# Side-chain swaps in a minibinder against GlpE

The target, the bacterial thiosulfate sulfurtransferase GlpE: MRHLNPKEAYDFLQANPEAVFIDVRSEMEHMFVGHPRGSILIPWVDGPDWEINPHFVAHVRKAASVNRPIVLICRSGRRSADAGLVLENAGLSDIYNVAHGFEGDLDDTHHRNSHNGWRFDGLPWAQT

The starting binder, a 73-residue helical miniprotein: MTEIERLREELDGLMRQIAREVRTPELRRLYKELIAFVEREIAEAGTEQGLIAALKLTVGVAKRFLRYVRRNN

The site centred on a helical stretch of the target, where acidic E27 and E29 sat among hydrophobic M28, M31, F32 and V33. Loops supplied D46, P48, W50, R75, T109, Q127 and T128 around it. The binder's helix 2 faced E27, M28, E29 and the W50 loop, while its helix 3 covered F32 and reached the target's C-terminus.

All structures and binding effects described here were computed, not measured. Each design was made from the best one so far, called the reference, and compared with it. Swaps always refer to binder residues.

1. R29L+F37E changed two positions in helix 2, where R29 had formed a salt bridge with target E27 and F37 had packed against target M28 and E29. The design ranked far lower. L29 only grazed target P48, and E37 lay near the like charges of target E29 and E103. Losing an ion pair and putting an acid in place of a packed ring could both have been costly, but their shares could not be separated.

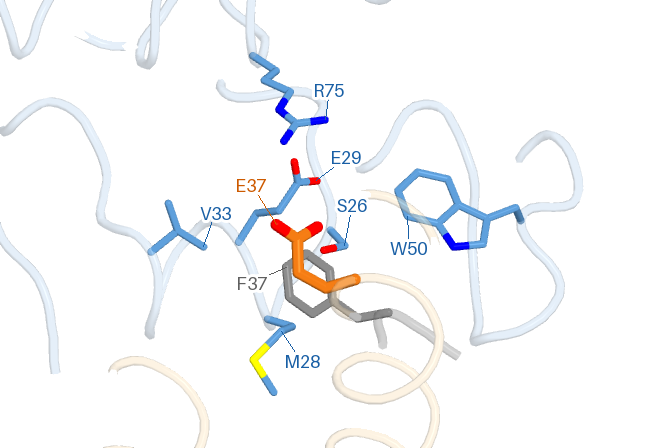
F37E near target M28, E29, V33, W50 and R75, with the old side chain in gray, the new one in orange and target residues in blue. These views use one predicted model apiece and draw its polar contacts as dashes; some don't hold up in repeat predictions, and the text doesn't count them.

2. G50S+A53P replaced two small residues in helix 3, each of which had only brushed target H110. The modelled interface improved, and this design became the reference. S50 hydrogen-bonded to H110 and packed against it, while P53 rested on target H110 and H111. Together they probably turned a loose approach to this histidine loop into a proper contact. Proline often disrupts a helix, but it is more easily accommodated near the beginning of one.

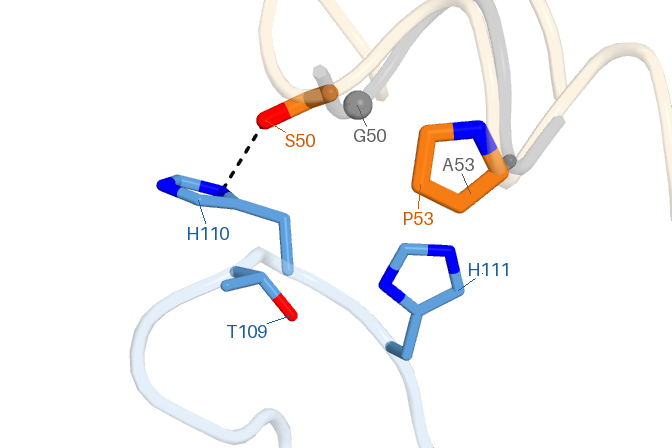
G50S and A53P beside target T109, H110 and H111.

3. L30K put a positive charge in helix 2, where leucine had packed on target E27 and M28. The ranking hardly moved, and L30 stayed. The lysine formed a salt bridge with E27 but gave up the packing, so the gain and the loss may have cancelled.

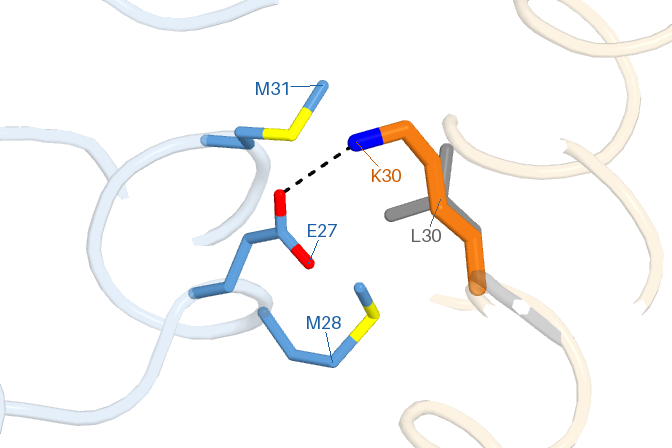
L30K with target E27, M28 and M31.

4. R64Q shortened and neutralised a helix 3 residue that had lain against target Q127 and hydrogen-bonded to the backbone of target T128. This design underperformed in silico. Q64 packed on target F32 but made neither of the original contacts. Arginine's reach and its hydrogen-bond donors seemed to suit the end of the target chain better.

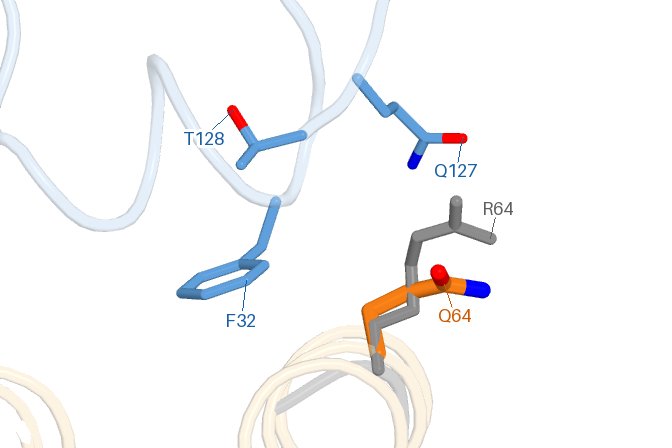
R64Q among target F32, Q127 and T128.

5. F37W enlarged the aromatic ring that sat on target M28 and E29. The result was inferior by the score. Tryptophan kept both contacts and added one with target V33, so the contacts alone did not explain the decline. The larger ring, with its polar NH, may have fitted the space less comfortably.

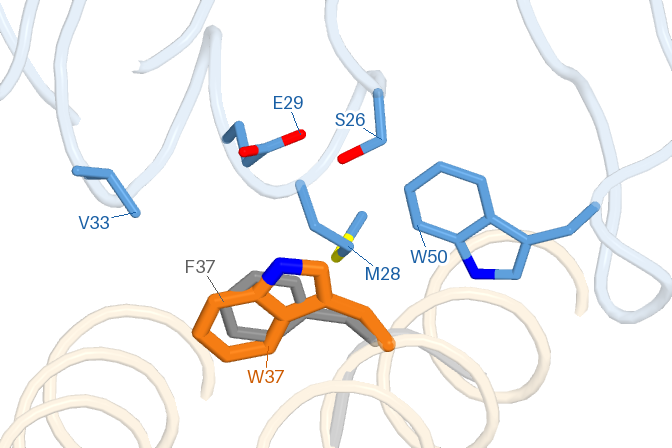
F37W with target S26, M28, E29, V33 and W50.

6. F65N put a small polar amide in helix 3, in place of a ring packed against target M28 and F32. The design ranked far worse, and no reliable bound arrangement was predicted. With no new contacts to interpret, the likeliest reading was that F65 supplied central hydrophobic packing that asparagine could not replace.

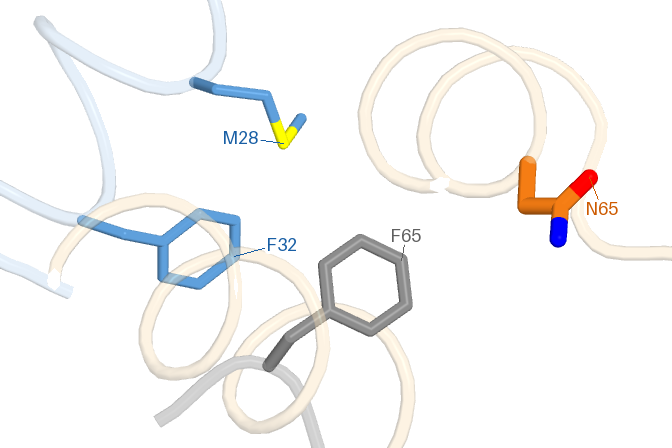
F65N, laid onto the reference pose, beside target M28 and F32.

7. R64F offered an aromatic ring in place of the arginine that touched target Q127 and the T128 backbone. The modelled interface deteriorated sharply. Like glutamine, phenylalanine settled on target F32 and lost both terminal contacts. Its side chain could donate no hydrogen bond at all, which may explain why it fared worse than the amide.

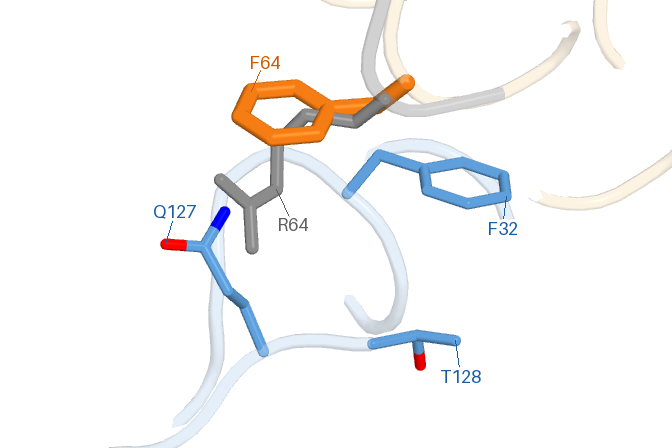
R64F with target F32, Q127 and T128.

8. R40E reversed the charge of a helix 2 residue that packed on target W50, close to the positive target residues R75 and R79. It ranked lower. E40 still touched W50 and removed the like-charge pairing, but it formed no salt bridge with either arginine. The contacts left the loss unexplained, although arginine's long, flat-ended side chain may simply have lain better against tryptophan.

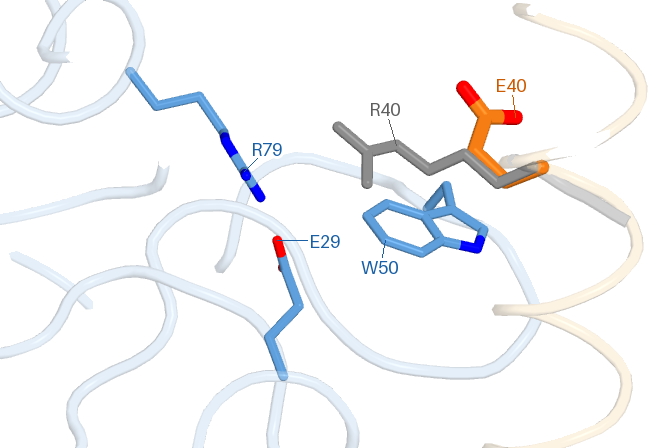
R40E near target E29, W50 and R79.

9. E41W+E44D altered two acids in helix 2. E41 had formed a salt bridge with target R75 while sitting near the like charge of target E29, and E44 had barely reached R75. The pair underperformed the reference in silico. W41 packed against target E29, W50 and R75, D44 made no lasting contact, and binder L30 slipped off target M28. The extra packing apparently did not repay these losses, though neither swap was tested alone.

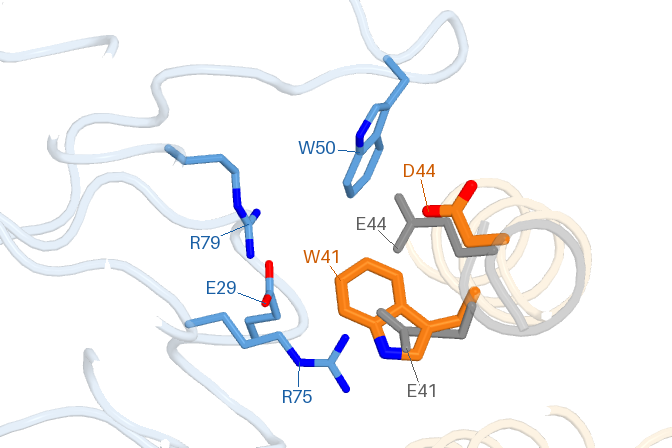
E41W and E44D facing target E29, W50, R75 and R79.

10. F37L+V61M changed a hydrophobic residue on each helix: F37 had covered target M28 and E29, and V61 had packed on target F32. The design was far inferior by the score. L37 now touched target E29 and W50, M61 shifted to target V33, and binder E33 also lost its packing on M28. Both new residues were still nonpolar, but they had left M28 and F32, suggesting that placement mattered as much as hydrophobicity.

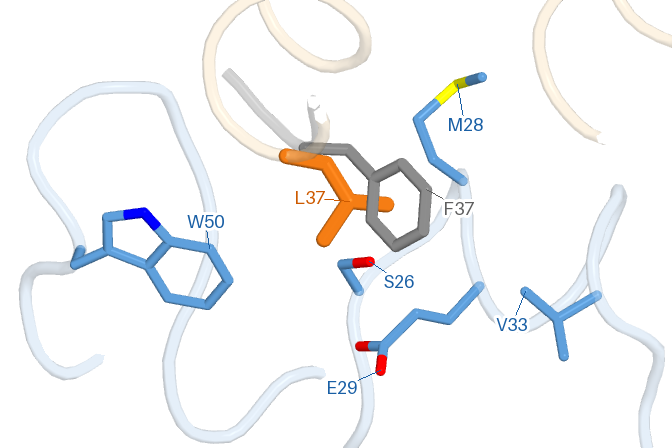
F37L with target S26, M28, E29, V33 and W50.

11. L57V trimmed a helix 3 leucine that made only glancing contact with target V33 and R75. The design ranked worse. Valine had no steady contact with the target. Leucine may have filled useful space despite its light touch, and a β-branched residue is also less favourable in a helix.

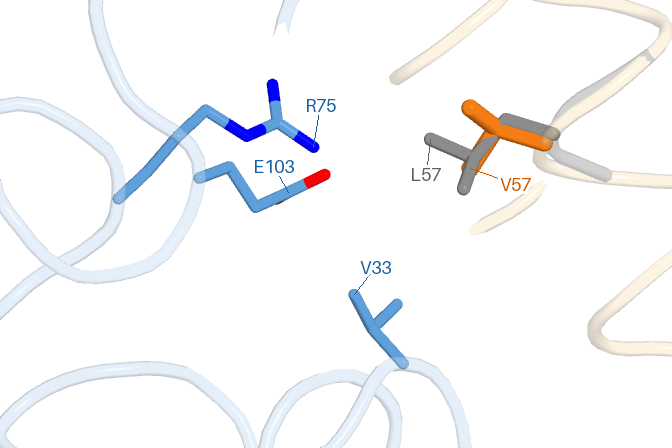
L57V near target V33, R75 and E103.

12. F37Y added a hydroxyl to the ring lying on target M28 and E29. The modelled interface deteriorated. Tyrosine kept the same packing partners and gained no hydrogen bond, so the contacts gave no clear cause. As with tryptophan, extra bulk carrying an unpaired polar group may have been unwelcome.

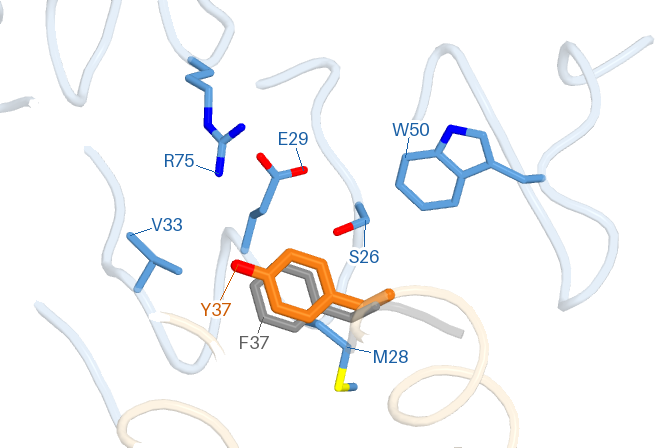
F37Y among target M28, E29, V33, W50 and R75.

13. P25A+S50G replaced a helix 2 proline that had no steady target contact, and removed the serine that hydrogen-bonded to target H110. The design ranked about level with the reference, which was retained. A25 also made no lasting contact, and G50 merely brushed H110. Unless P25A had masked a loss, the serine's hydrogen bond was dispensable, pointing to P53 as the more likely source of the gain in design 2.

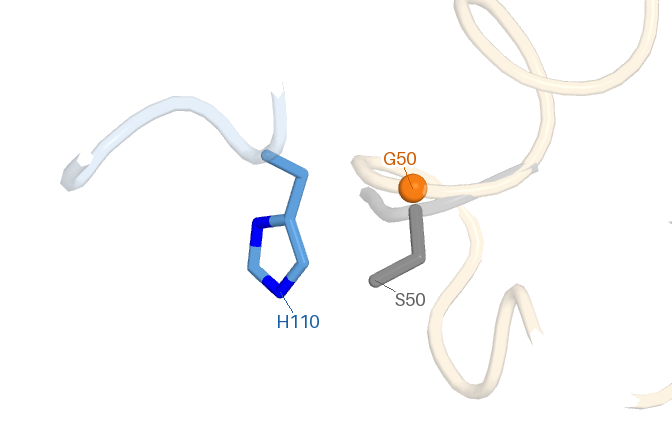
S50G beside target H110.

14. F37V+F65P replaced both phenylalanines that touched target M28, with F37 also contacting target E29 and F65 also contacting target F32. This design ranked far lower, and the prediction gave no trustworthy complex. Valine offered much less surface than a ring, and proline at this point could have distorted helix 3. Since F65N alone had also left the pose uncertain, the result said little about valine itself.

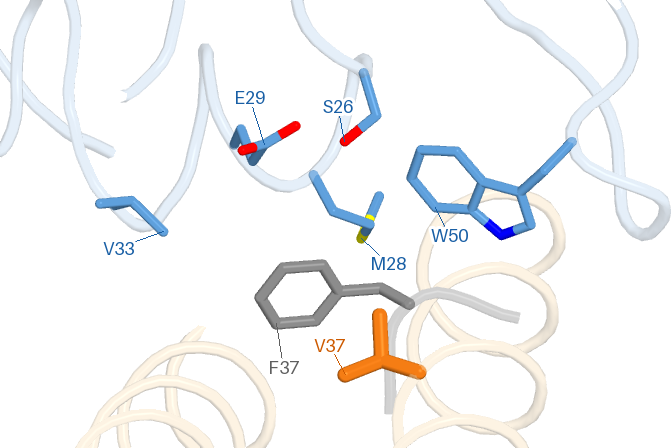
F37V, laid onto the reference pose, with target M28, E29, V33 and W50.

15. V61L+F65W enlarged two neighbours in helix 3, both of which had packed on target F32, with F65 touching target M28 as well. The design underperformed by a wide margin in silico. L61 reached F32 and target V33, and W65 kept both of phenylalanine's partners, but binder L30 lost contact with M28. The combined bulk may have crowded a snug patch and displaced helix 2, although the contacts showed little to account for so large a drop.

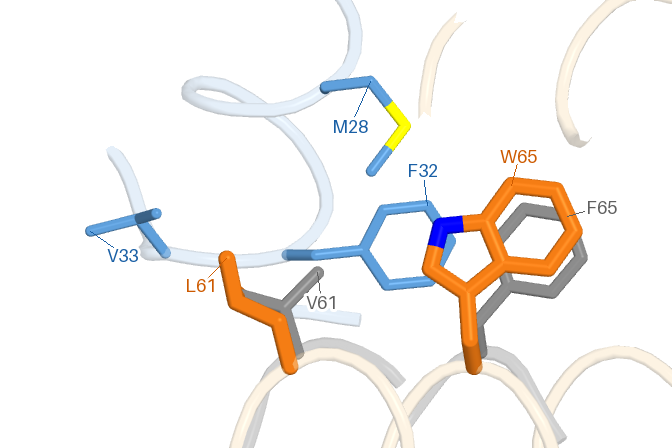
V61L and F65W against target M28, F32 and V33.

16. L57F placed a ring where leucine had lightly touched target V33 and R75. It ranked lower. F57 packed on V33, and binder R64 gained a hydrogen bond to the backbone of target F32. However, binder V61 came off F32 and R64 came off target Q127, as though the ring had nudged helix 3 out of place. With valine also inferior, leucine seemed to be about the size this space accepted.

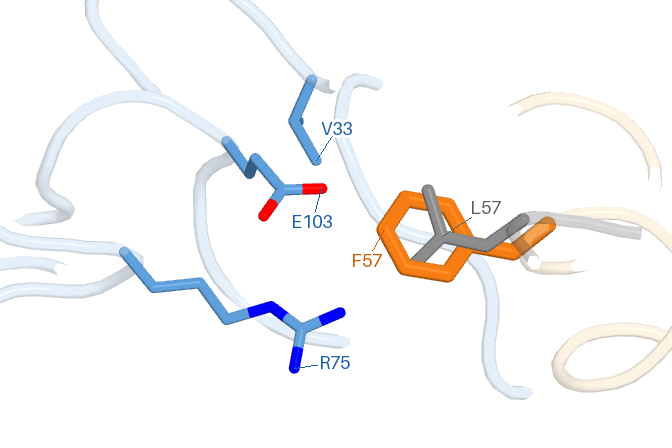
L57F with target V33, R75 and E103.

17. R71N shortened a residue near the binder's C-terminus that had only skimmed target T128. The ranking was essentially unchanged, and R71 stayed. Asparagine made no steady target contact, suggesting that this position, unlike R64, contributed little to predicted binding.

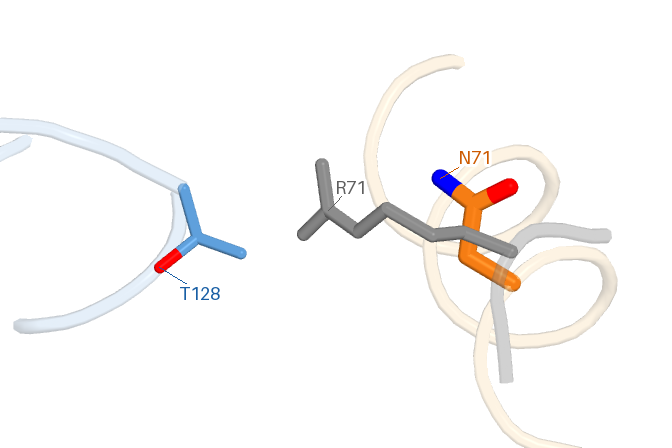
R71N near target T128.

18. E33K reversed the charge of a helix 2 residue that packed on target M28 and lay close to the like charge of target D46. The design was superior by the score and became the reference. K33 formed salt bridges with target E27 and D46 while packing on M28 and D46. Binder L30, A36 and L57 also gained packing on target M31, W50 and V33, respectively. Lysine probably succeeded because it turned repulsion into attraction and, unlike the lysine at position 30, kept its hydrophobic contact.

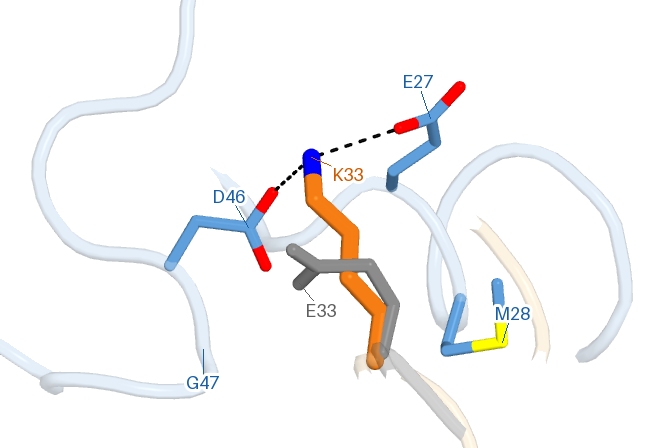
E33K among target E27, M28, D46 and G47.

19. F37M substituted a flexible nonpolar chain for the ring on target M28 and E29. The design ranked much the same as the new reference, so F37 was kept. Methionine packed on M28 but no longer on E29. An aromatic ring was therefore apparently not essential, and the position seemed to want a moderately sized nonpolar side chain that could stay against M28.

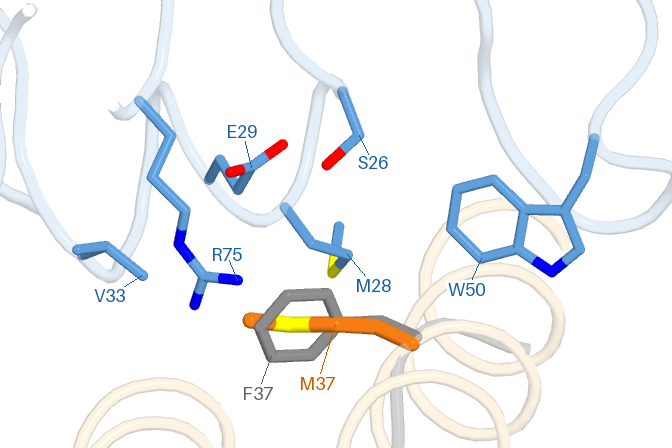
F37M with target M28, E29, V33, W50 and R75.

The best design was number 18, carrying E33K+G50S+A53P. It ranked far higher than the starting binder, and its interface was predicted with confidence.

Its sequence: MTEIERLREELDGLMRQIAREVRTPELRRLYKKLIAFVEREIAEAGTEQSLIPALKLTVGVAKRFLRYVRRNN

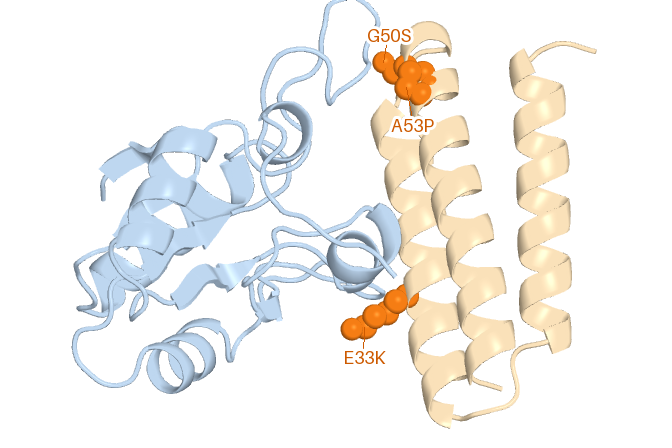
The final complex, with the target in pale blue, the binder in pale orange and the side chains that differ from the start as orange spheres.

Against this target, the predictions favoured a closely fitted hydrophobic centre over target M28, M31 and F32. Binder F65 and F37 carried it, with L30, L34, V61 and Y68 packed around them. Position 65 did best as phenylalanine, position 37 accepted phenylalanine or methionine, and position 57 preferred leucine beside target V33.

Around that centre, the predictions favoured long, charged side chains: binder K33 between target E27 and D46, R64 reaching the target's terminal backbone, and R40 lying on target W50. The salt bridges from binder R29 to target E27 and from binder E41 to target R75 were worth keeping, though they were only changed alongside other swaps. Binder P53 appeared to suit the target's histidine loop, while S50 and R71 seemed to matter little.

The predictions disfavoured an acid facing target D46, a small polar residue at binder position 65, and bulkier side chains in the centre. Added contacts repeatedly failed to help when they came with extra bulk or displaced existing ones.